The target is a predicted nucleotidyltransferase from Aeropyrum camini.

Target sequence: MRDLMHSRGDLEKTVLRIIRQIVLEEAVKLGVEIDEIVLFGSRARGEAREDSDYDILVVVKGNVGRVERRILSTRIASRAARELLIPVDVIVTTVERWRKYSKTVGTVEEAAAGEGGSLVGNRPGDSGTLK

Starting minibinder: ESLKERLFYLFSKIVYKILRQFFSDDDFDDDDDDDDDPPFSPEDRRILRRLLVKYLKELFRDFFWRLLAAA

Folding the sequences together gives this model.
């Protein structure tokens, strides 16, 4: 326990694990399947301060409409605020938009692709699922 | 004192982020990208507004109790 309190990186990892769980649980409630959860922004670049936001891109499978994406992002941000007392910027996109825009300058998808780290352990290219 | 100021700062920042997420689809124009998303219908706006109000009320209540506990 004391080791988690000694390392900023360990606290951040714990927060990210909880955010990941919140994302997965809220997606289940809405019947939405998650493809990937990506941390981006200053925390992904290693430039974050203690009070820096968590910038999260949630990639969902299927043709999930704009209203459903907004409901999901709002539910995730609200839970993070209430449970962790942290501000989380959540953007929900689809696999199709993620692939279409990840190479397009000026998009959130491109920023996440260029600087992001996956919070889901089964992303292609990872060393495999933890257990 | 300082704890209360920090809690107010966090509350303000969190409320701003939730409001920004609520307004982002209505206010942004992507000049050089295809945006396939249609504008929100009036019914969709009502649903989202109710959701926003619900979560802001819950958040305010939780922060209010946290401020009282810090006294």

Every structure and binding outcome here is a computed prediction, with no experiment behind it.

## Gln21→Met

The binder's Gln21, in helix 1, hydrogen-bonds to the backbone of target Val90 and, through its own backbone, to Arg70. After Gln21→Met, how well is this candidate predicted to bind?

Far less well than the starting design, our reference. No reliable bound structure emerges, suggesting that this spot beside the target's backbone prefers a polar side chain.

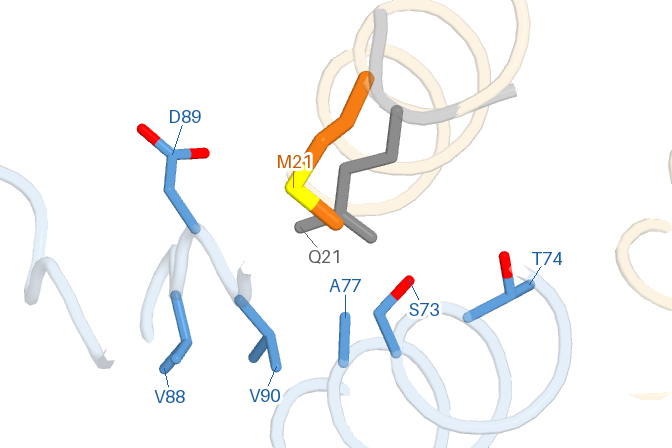
Gln21→Met near target Ser73 and Val90, with the old side chain gray, the new one orange and target residues blue. The close-ups each come from a single predicted structure, whose polar contacts are dashed; the text follows the consensus of the predictions, so the two can differ.

## Leu59→Lys

Leu59, in the binder's helix 2, rests against target Ala81. Is the interaction likely to be reinforced by Leu59→Lys?

No, it is predicted to be badly undermined, with no convincing placement. Lysine probably fits poorly because it brings positive charge to a nonpolar contact beside target Arg82.

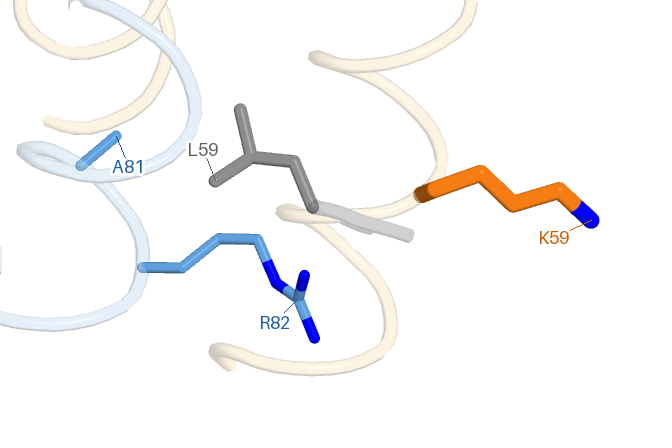
Leu59→Lys laid onto the reference pose, beside target Ala81 and Arg82.

## Asp35→Glu

Asp35, in the binder's loop, only grazes target Arg97 and Tyr101. What does Asp35→Glu do to predicted affinity?

It leaves it about the same. Glu35 finds no lasting partner, so there seems little at stake here, and the swap is not kept.

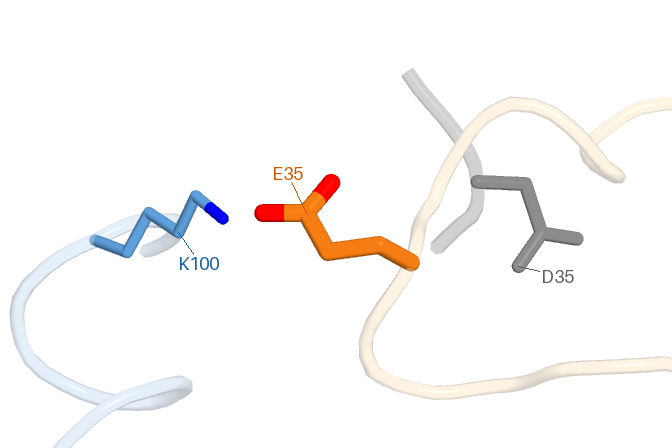
Asp35→Glu near target Lys100, with the old binder laid onto the new pose.

## Gln21→Asn and Asp25→Val

Binder Gln21 bonds to target Arg70 and Val90, while the loop's Asp25 forms salt bridges with target Arg66 and Arg70. Do Gln21→Asn and Asp25→Val tend to improve or spoil modelled binding?

They seem to do neither, and the reference stays. Asn21 skims target Arg70, Ser73 and Thr74, and Val25 hardly reaches Arg70. The old bonds appear dispensable, and asparagine may succeed in replacing glutamine because it remains a polar amide.

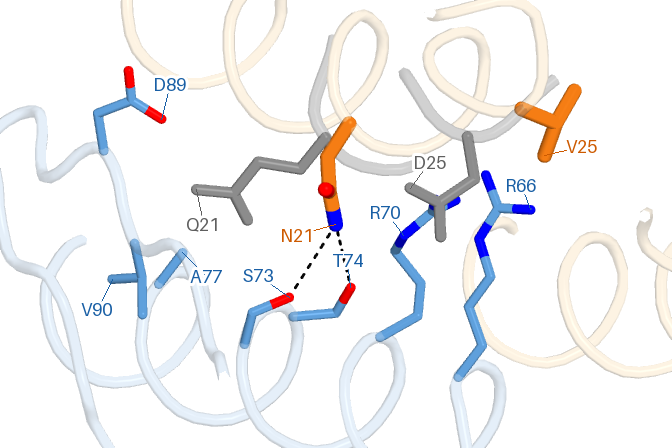
Gln21→Asn and Asp25→Val among target Arg66, Arg70, Ser73 and Val90.

## Lys13→Phe and Asp44→Met

Lys13 in helix 1 pairs with target Asp53, bonds to Asp51's backbone and touches Pro87. Asp44 in helix 2 meets target Val67. What's the verdict on Lys13→Phe with Asp44→Met?

Unfavorable: much weaker predicted binding, without a dependable pose. Phenylalanine cannot complement the target's acidic loop, though either swap could be responsible.

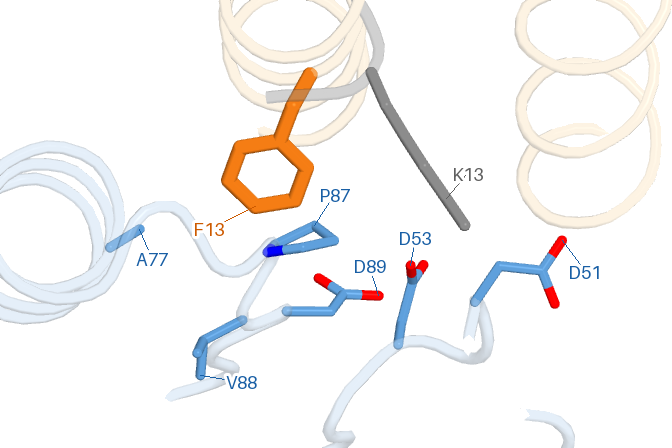
Lys13→Phe beside target Asp51, Asp53 and Pro87.

## Phe22→Trp and Asp37→Leu

The backbone of helix 1's Phe22 bonds to target Arg70, and the binder loop's Asp37 touches target Arg66 and pairs with Arg69 and Arg97. After Phe22→Trp and Asp37→Leu, how well should this candidate bind?

Less well, the prediction says, and its placement is uncertain. Extra ring bulk or lost charge pairing might explain it.

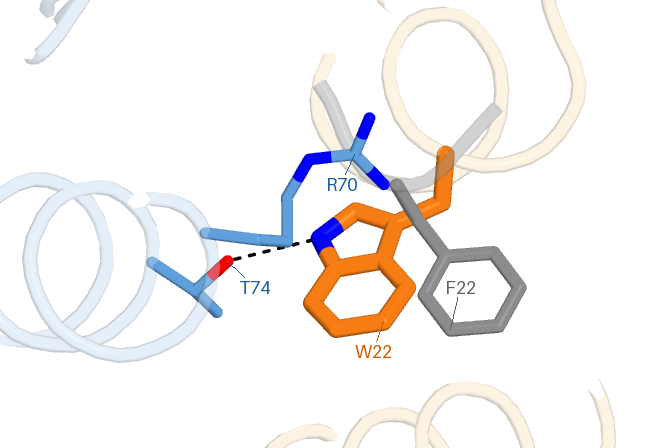
Phe22→Trp beside target Arg70 and Thr74.

## Asp34→Glu and Pro39→Glu

In the binder's loop, Asp34 brushes target Lys100 and Tyr101, and Pro39 brushes target Arg66. Are Asp34→Glu and Pro39→Glu likely to reinforce the interaction?

No, they are predicted to undermine it, leaving no clear binding mode. Such faint original contacts do not explain the loss.

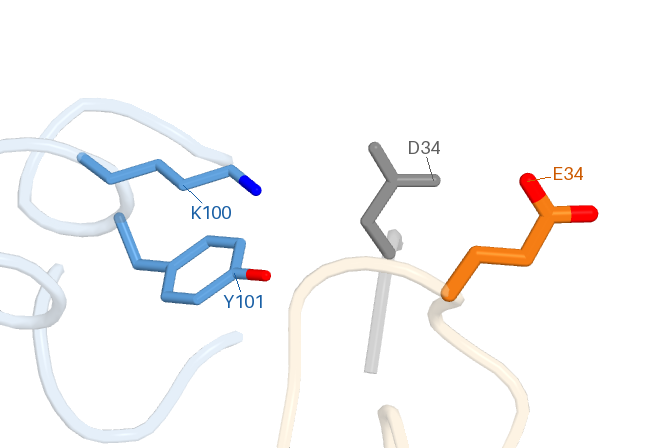
Asp34→Glu laid onto the reference pose, near target Lys100 and Tyr101.

## Leu48→Tyr

Leu48 in helix 2 lies against target Arg70. What does Leu48→Tyr do to computed affinity?

It reduces it, and the binder no longer docks convincingly. A broad, rigid ring may be hard to accommodate against the target's helix.

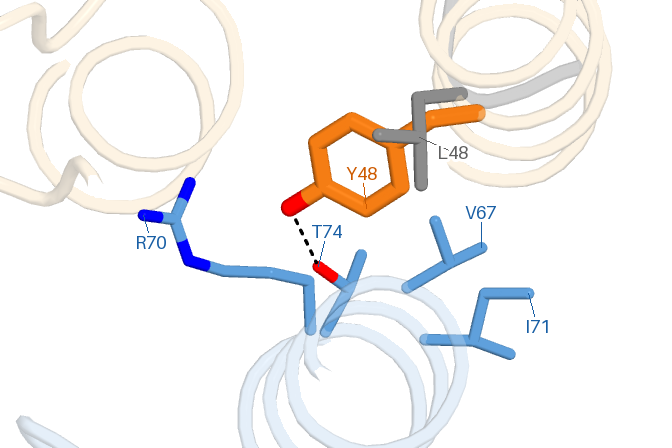
Leu48→Tyr among target Val67, Arg70, Ile71 and Thr74.

## Asp33→Val

The binder loop's Asp33 leans on target Tyr101. Does Asp33→Val improve or spoil predicted binding?

Apparently neither. Val33 holds no consistent contact, which suggests that touching Tyr101 contributes little. The starting design remains the reference.

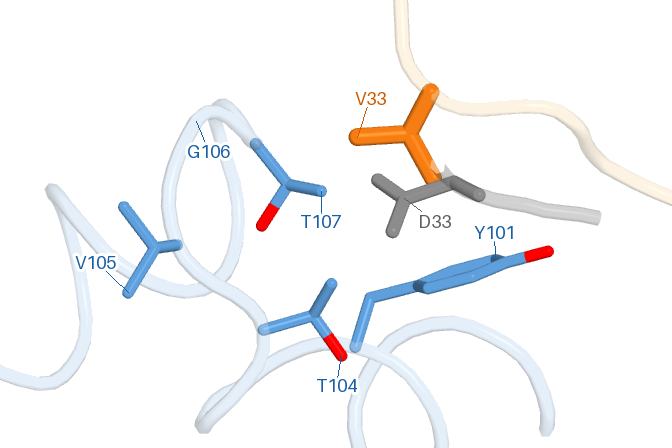
Asp33→Val near target Tyr101, Thr104 and Val105.

## Ile14→Arg and Asp25→Val

Ile14 in helix 1 nestles among target Ala81, Leu85, Ile86 and Pro87, while binder Asp25 pairs with target Arg66 and Arg70. What's the verdict on Ile14→Arg with Asp25→Val?

Strongly unfavorable for predicted binding, with no trustworthy pose. Since an earlier pair tolerates Asp25→Val, suspicion falls on the long, charged arginine in a nonpolar patch, although it is not tested alone.

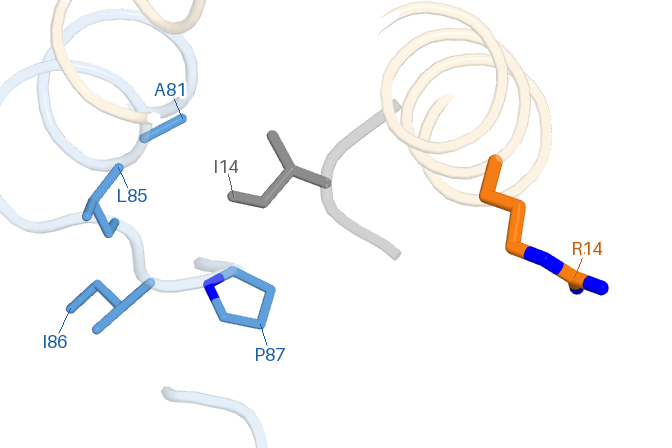
Ile14→Arg laid onto the reference pose, among target Ala81, Leu85, Ile86 and Pro87.

## Asp44→Glu and Glu58→Arg

Along helix 2, Asp44 touches target Val67 and Glu58 forms a salt bridge with target Arg82. After Asp44→Glu and Glu58→Arg, how well is the candidate expected to bind?

Far less well, and no credible complex forms. Reversing the charge opposite Arg82 plausibly turns attraction into repulsion, but this pair cannot separate the two swaps.

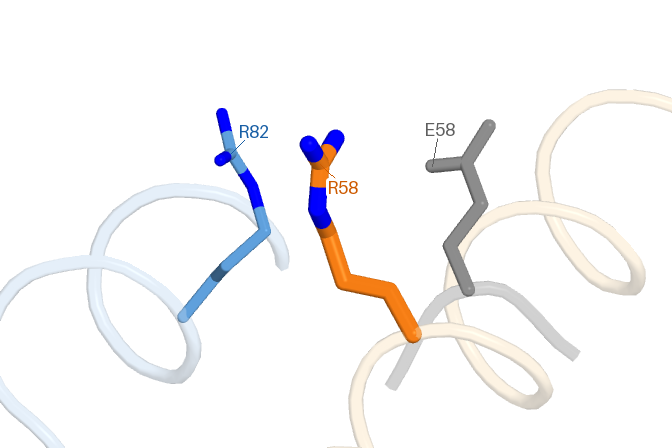
Glu58→Arg opposite target Arg82.

## Ile14→Val and Lys17→Asp

Binder Ile14 sits in the patch around target Ala81 and Ile86. One helical turn along, Lys17 touches target Pro87 and bridges Asp53 and Asp89. Are Ile14→Val and Lys17→Asp likely to reinforce the interaction?

No, predicted binding is severely undermined, and the pose is unresolved. Placing an acid between target aspartates is a likely cause, though valine may contribute.

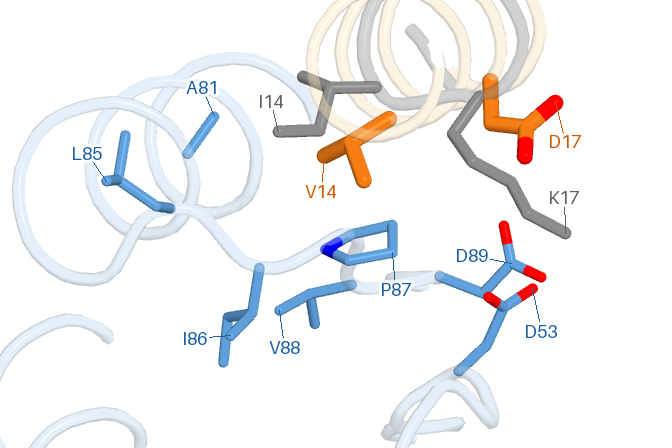
Ile14→Val and Lys17→Asp laid onto the reference pose, near target Asp53, Ala81, Pro87 and Asp89.

## Phe40→Asp and Asp44→Ile

The binder loop's Phe40 covers target Arg66, Val67 and Arg70, and binder Asp44 also meets Val67. What do Phe40→Asp and Asp44→Ile do to predicted affinity?

They reduce it, leaving the binder's position in doubt. Even near arginines, a negative charge may be a poor substitute for a ring's packing surface, but the isoleucine could matter too.

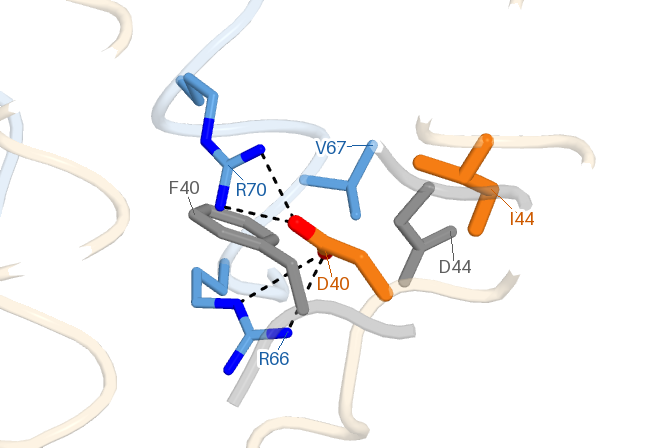
Phe40→Asp and Asp44→Ile beside target Arg66, Val67 and Arg70.

## Leu51→Val and Tyr55→Asp

In helix 2, Leu51 contacts target Ile71 and Thr74. Binder Tyr55 lies along target Thr74, Arg75 and Ser78, hydrogen-bonding to Arg75. Do Leu51→Val and Tyr55→Asp tend to improve or spoil binding?

They improve it in the prediction, and this candidate becomes the reference. Val51 retains Ile71 and Asp55 retains Ser78, while binder Leu48 gains target Val67 and binder Leu59 gains target Arg82. Smaller side chains may let the helix settle better, and an acid may suit this arginine-rich face. Neither swap can claim the credit alone.

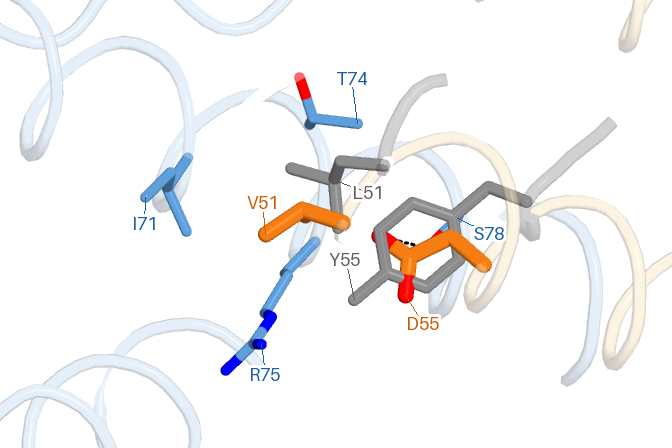
Leu51→Val and Tyr55→Asp facing target Ile71, Thr74, Arg75 and Ser78.

## Lys13→Arg

In the new reference, binder Lys13 has no stable contact with the target. What's the verdict on Lys13→Arg?

Indifferent: no real change in predicted binding, so the reference stands. Arg13 bonds to the backbone of target Asp51 and pairs with Asp53, yet those contacts bring no clear gain.

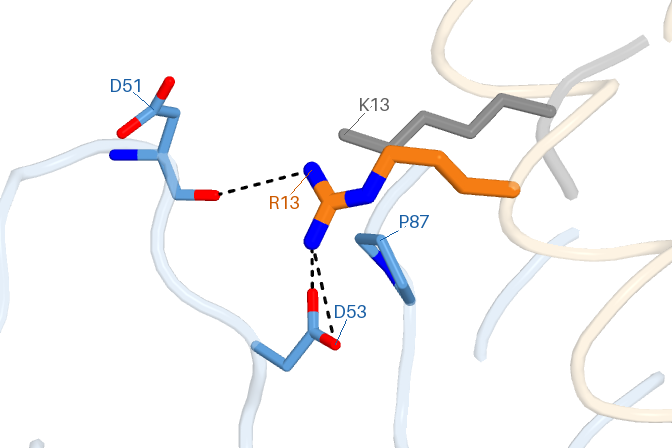
Lys13→Arg near target Asp51, Asp53 and Pro87.

## Lys13→Arg and Asp37→Pro

Binder Lys13 still lacks a firm partner, and binder Asp37 now forms a salt bridge with target Arg66. After Lys13→Arg and Asp37→Pro, how well is the candidate predicted to bind?

Better than before, and both swaps carry forward. Arg13 again engages target Asp51 and Asp53, Pro37 only grazes Arg66, and binder Gln21 gains packing against target Val90. Since arginine alone changes little, the gain seems to need proline, perhaps in combination. Proline may stiffen the loop into a useful shape.

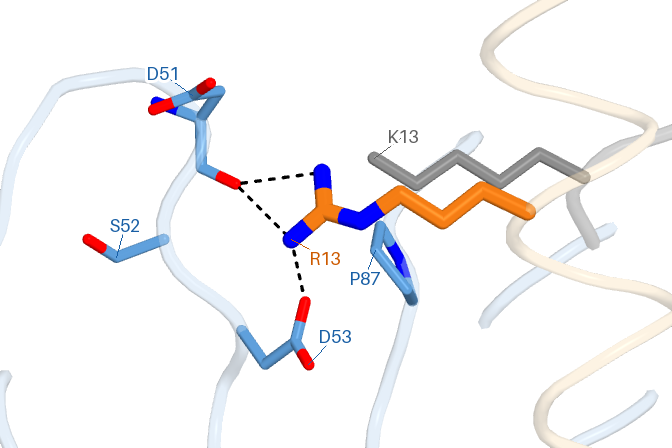
Lys13→Arg beside target Asp51, Ser52, Asp53 and Pro87.

## Ile14→Ser

Binder Ile14 still rests on target Ala81, Leu85, Ile86 and Pro87. Is the interaction likely to be reinforced by Ile14→Ser?

Yes, the prediction strengthens, making this the reference. Ser14 keeps Ala81 and adds a hydrogen bond to Ile86's backbone. Binder Leu7 and Phe11 now reach target Leu85, and binder Tyr9 bonds to target Asp51, although Gln21 loses its new packing. A small polar residue probably lets helix 1 lie closer while satisfying a backbone group within the nonpolar patch.

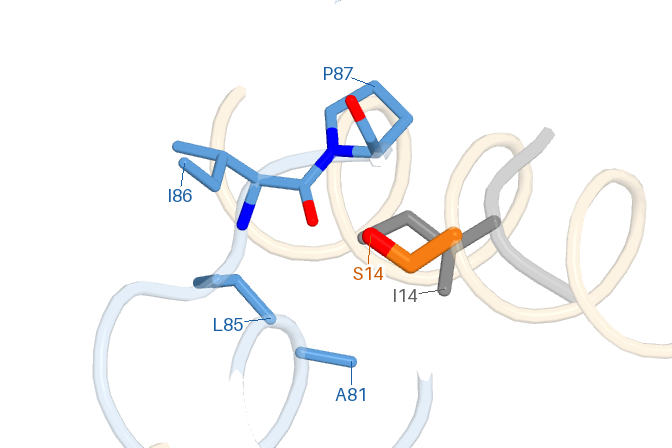
Ile14→Ser among target Ala81, Leu85, Ile86 and Pro87.

## Phe40→Leu and Asp62→Ser

Binder Phe40 spans target Arg66, Val67 and Arg70, and helix 2's Asp62 pairs with target Arg82. What do Phe40→Leu and Asp62→Ser do to modelled affinity?

They reduce it sharply. Leu40 reaches only Arg66, and Ser62 touches Arg82 without a salt bridge. Binder Leu48 gains target Ile71, but binder Tyr9, Phe11 and Phe28 lose target Asp51, Leu85 and Val108, respectively. Weakening both sites may loosen the wider interface.

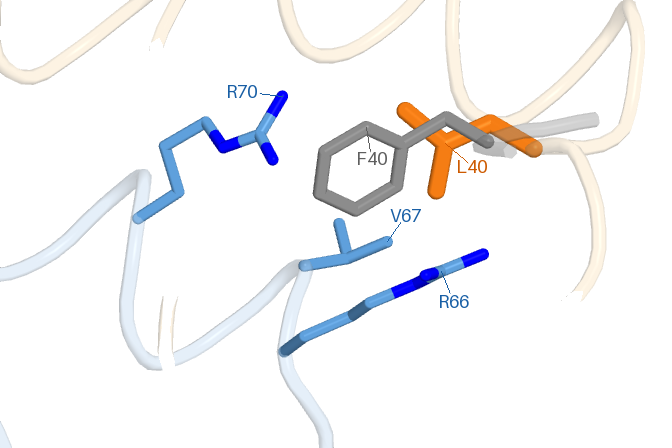
Phe40→Leu against target Arg66, Val67 and Arg70.

## Asp44→Glu

Binder Asp44 sits against target Val67. Does Asp44→Glu alone improve or spoil predicted binding?

It seems to do neither, and is not kept. Glu44 holds the same contact, while binder Phe28 loses target Val108 and the binder's own Arg66 loses a bond to target Glu83's backbone. This tolerance points toward Glu58→Arg as the trouble in the earlier pair, albeit on a different reference.

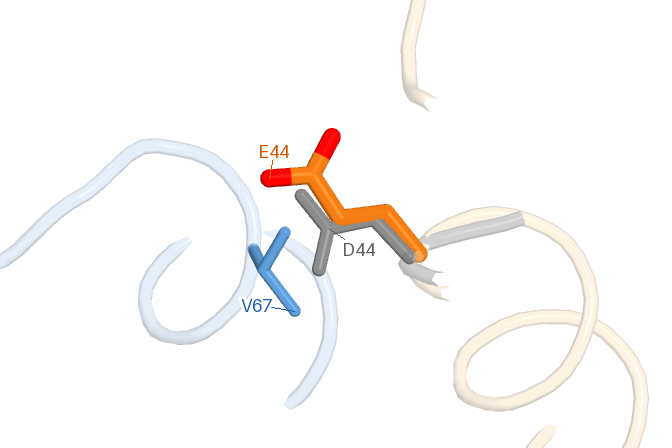
Asp44→Glu beside target Val67.

## What this target wants

The best design carries Lys13→Arg, Ile14→Ser, Asp37→Pro, Leu51→Val and Tyr55→Asp. It is predicted to bind far better than the start, with a confidently modelled interface.

Its sequence: ESLKERLFYLFSRSVYKILRQFFSDDDFDDDDDDDDPPPFSPEDRRILRRVLVKDLKELFRDFFWRLLAAA

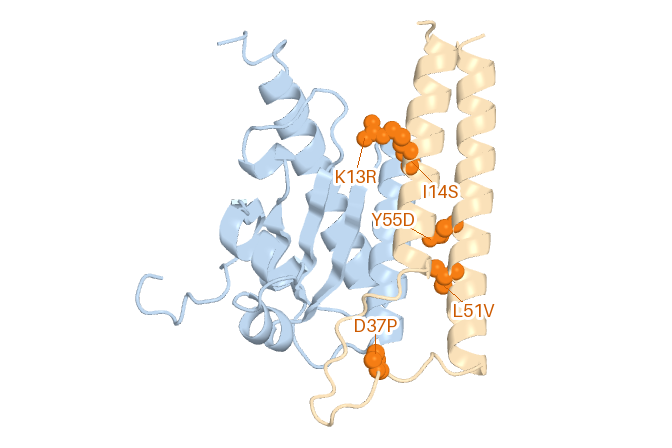
The final complex, with the target pale blue, the binder pale orange and the changed side chains as orange spheres.

On helix 1, the predictions favor positive side chains at 13 and 17, facing target Asp53 and, for 17, Asp89. They also favor a small hydrogen-bonding residue at 14 and a polar amide at 21. Nonpolar binder residues Leu7, Leu10, Phe11 and, from helix 2, Phe63 gather around target Leu85.

On helix 2, they favor leucines at 48 and 59, acids at 58 and 62 opposite target Arg82, and the compact pairing of Val51 and Asp55. In the loop, they favor an aromatic ring at 40 and proline at 37 alongside Arg13, while the swaps at 33 and 35 matter little. The preferences at 13, 17, 40, 58 and 62 rest on paired swaps and are less certain.

The predictions argue against methionine at 21, a bulky ring at 48, positive charge at 14 or 59, and reversed charges at 17 or 58. Against this target, a smaller side chain that lets its neighbors engage can be worth more than a large one with many contacts of its own.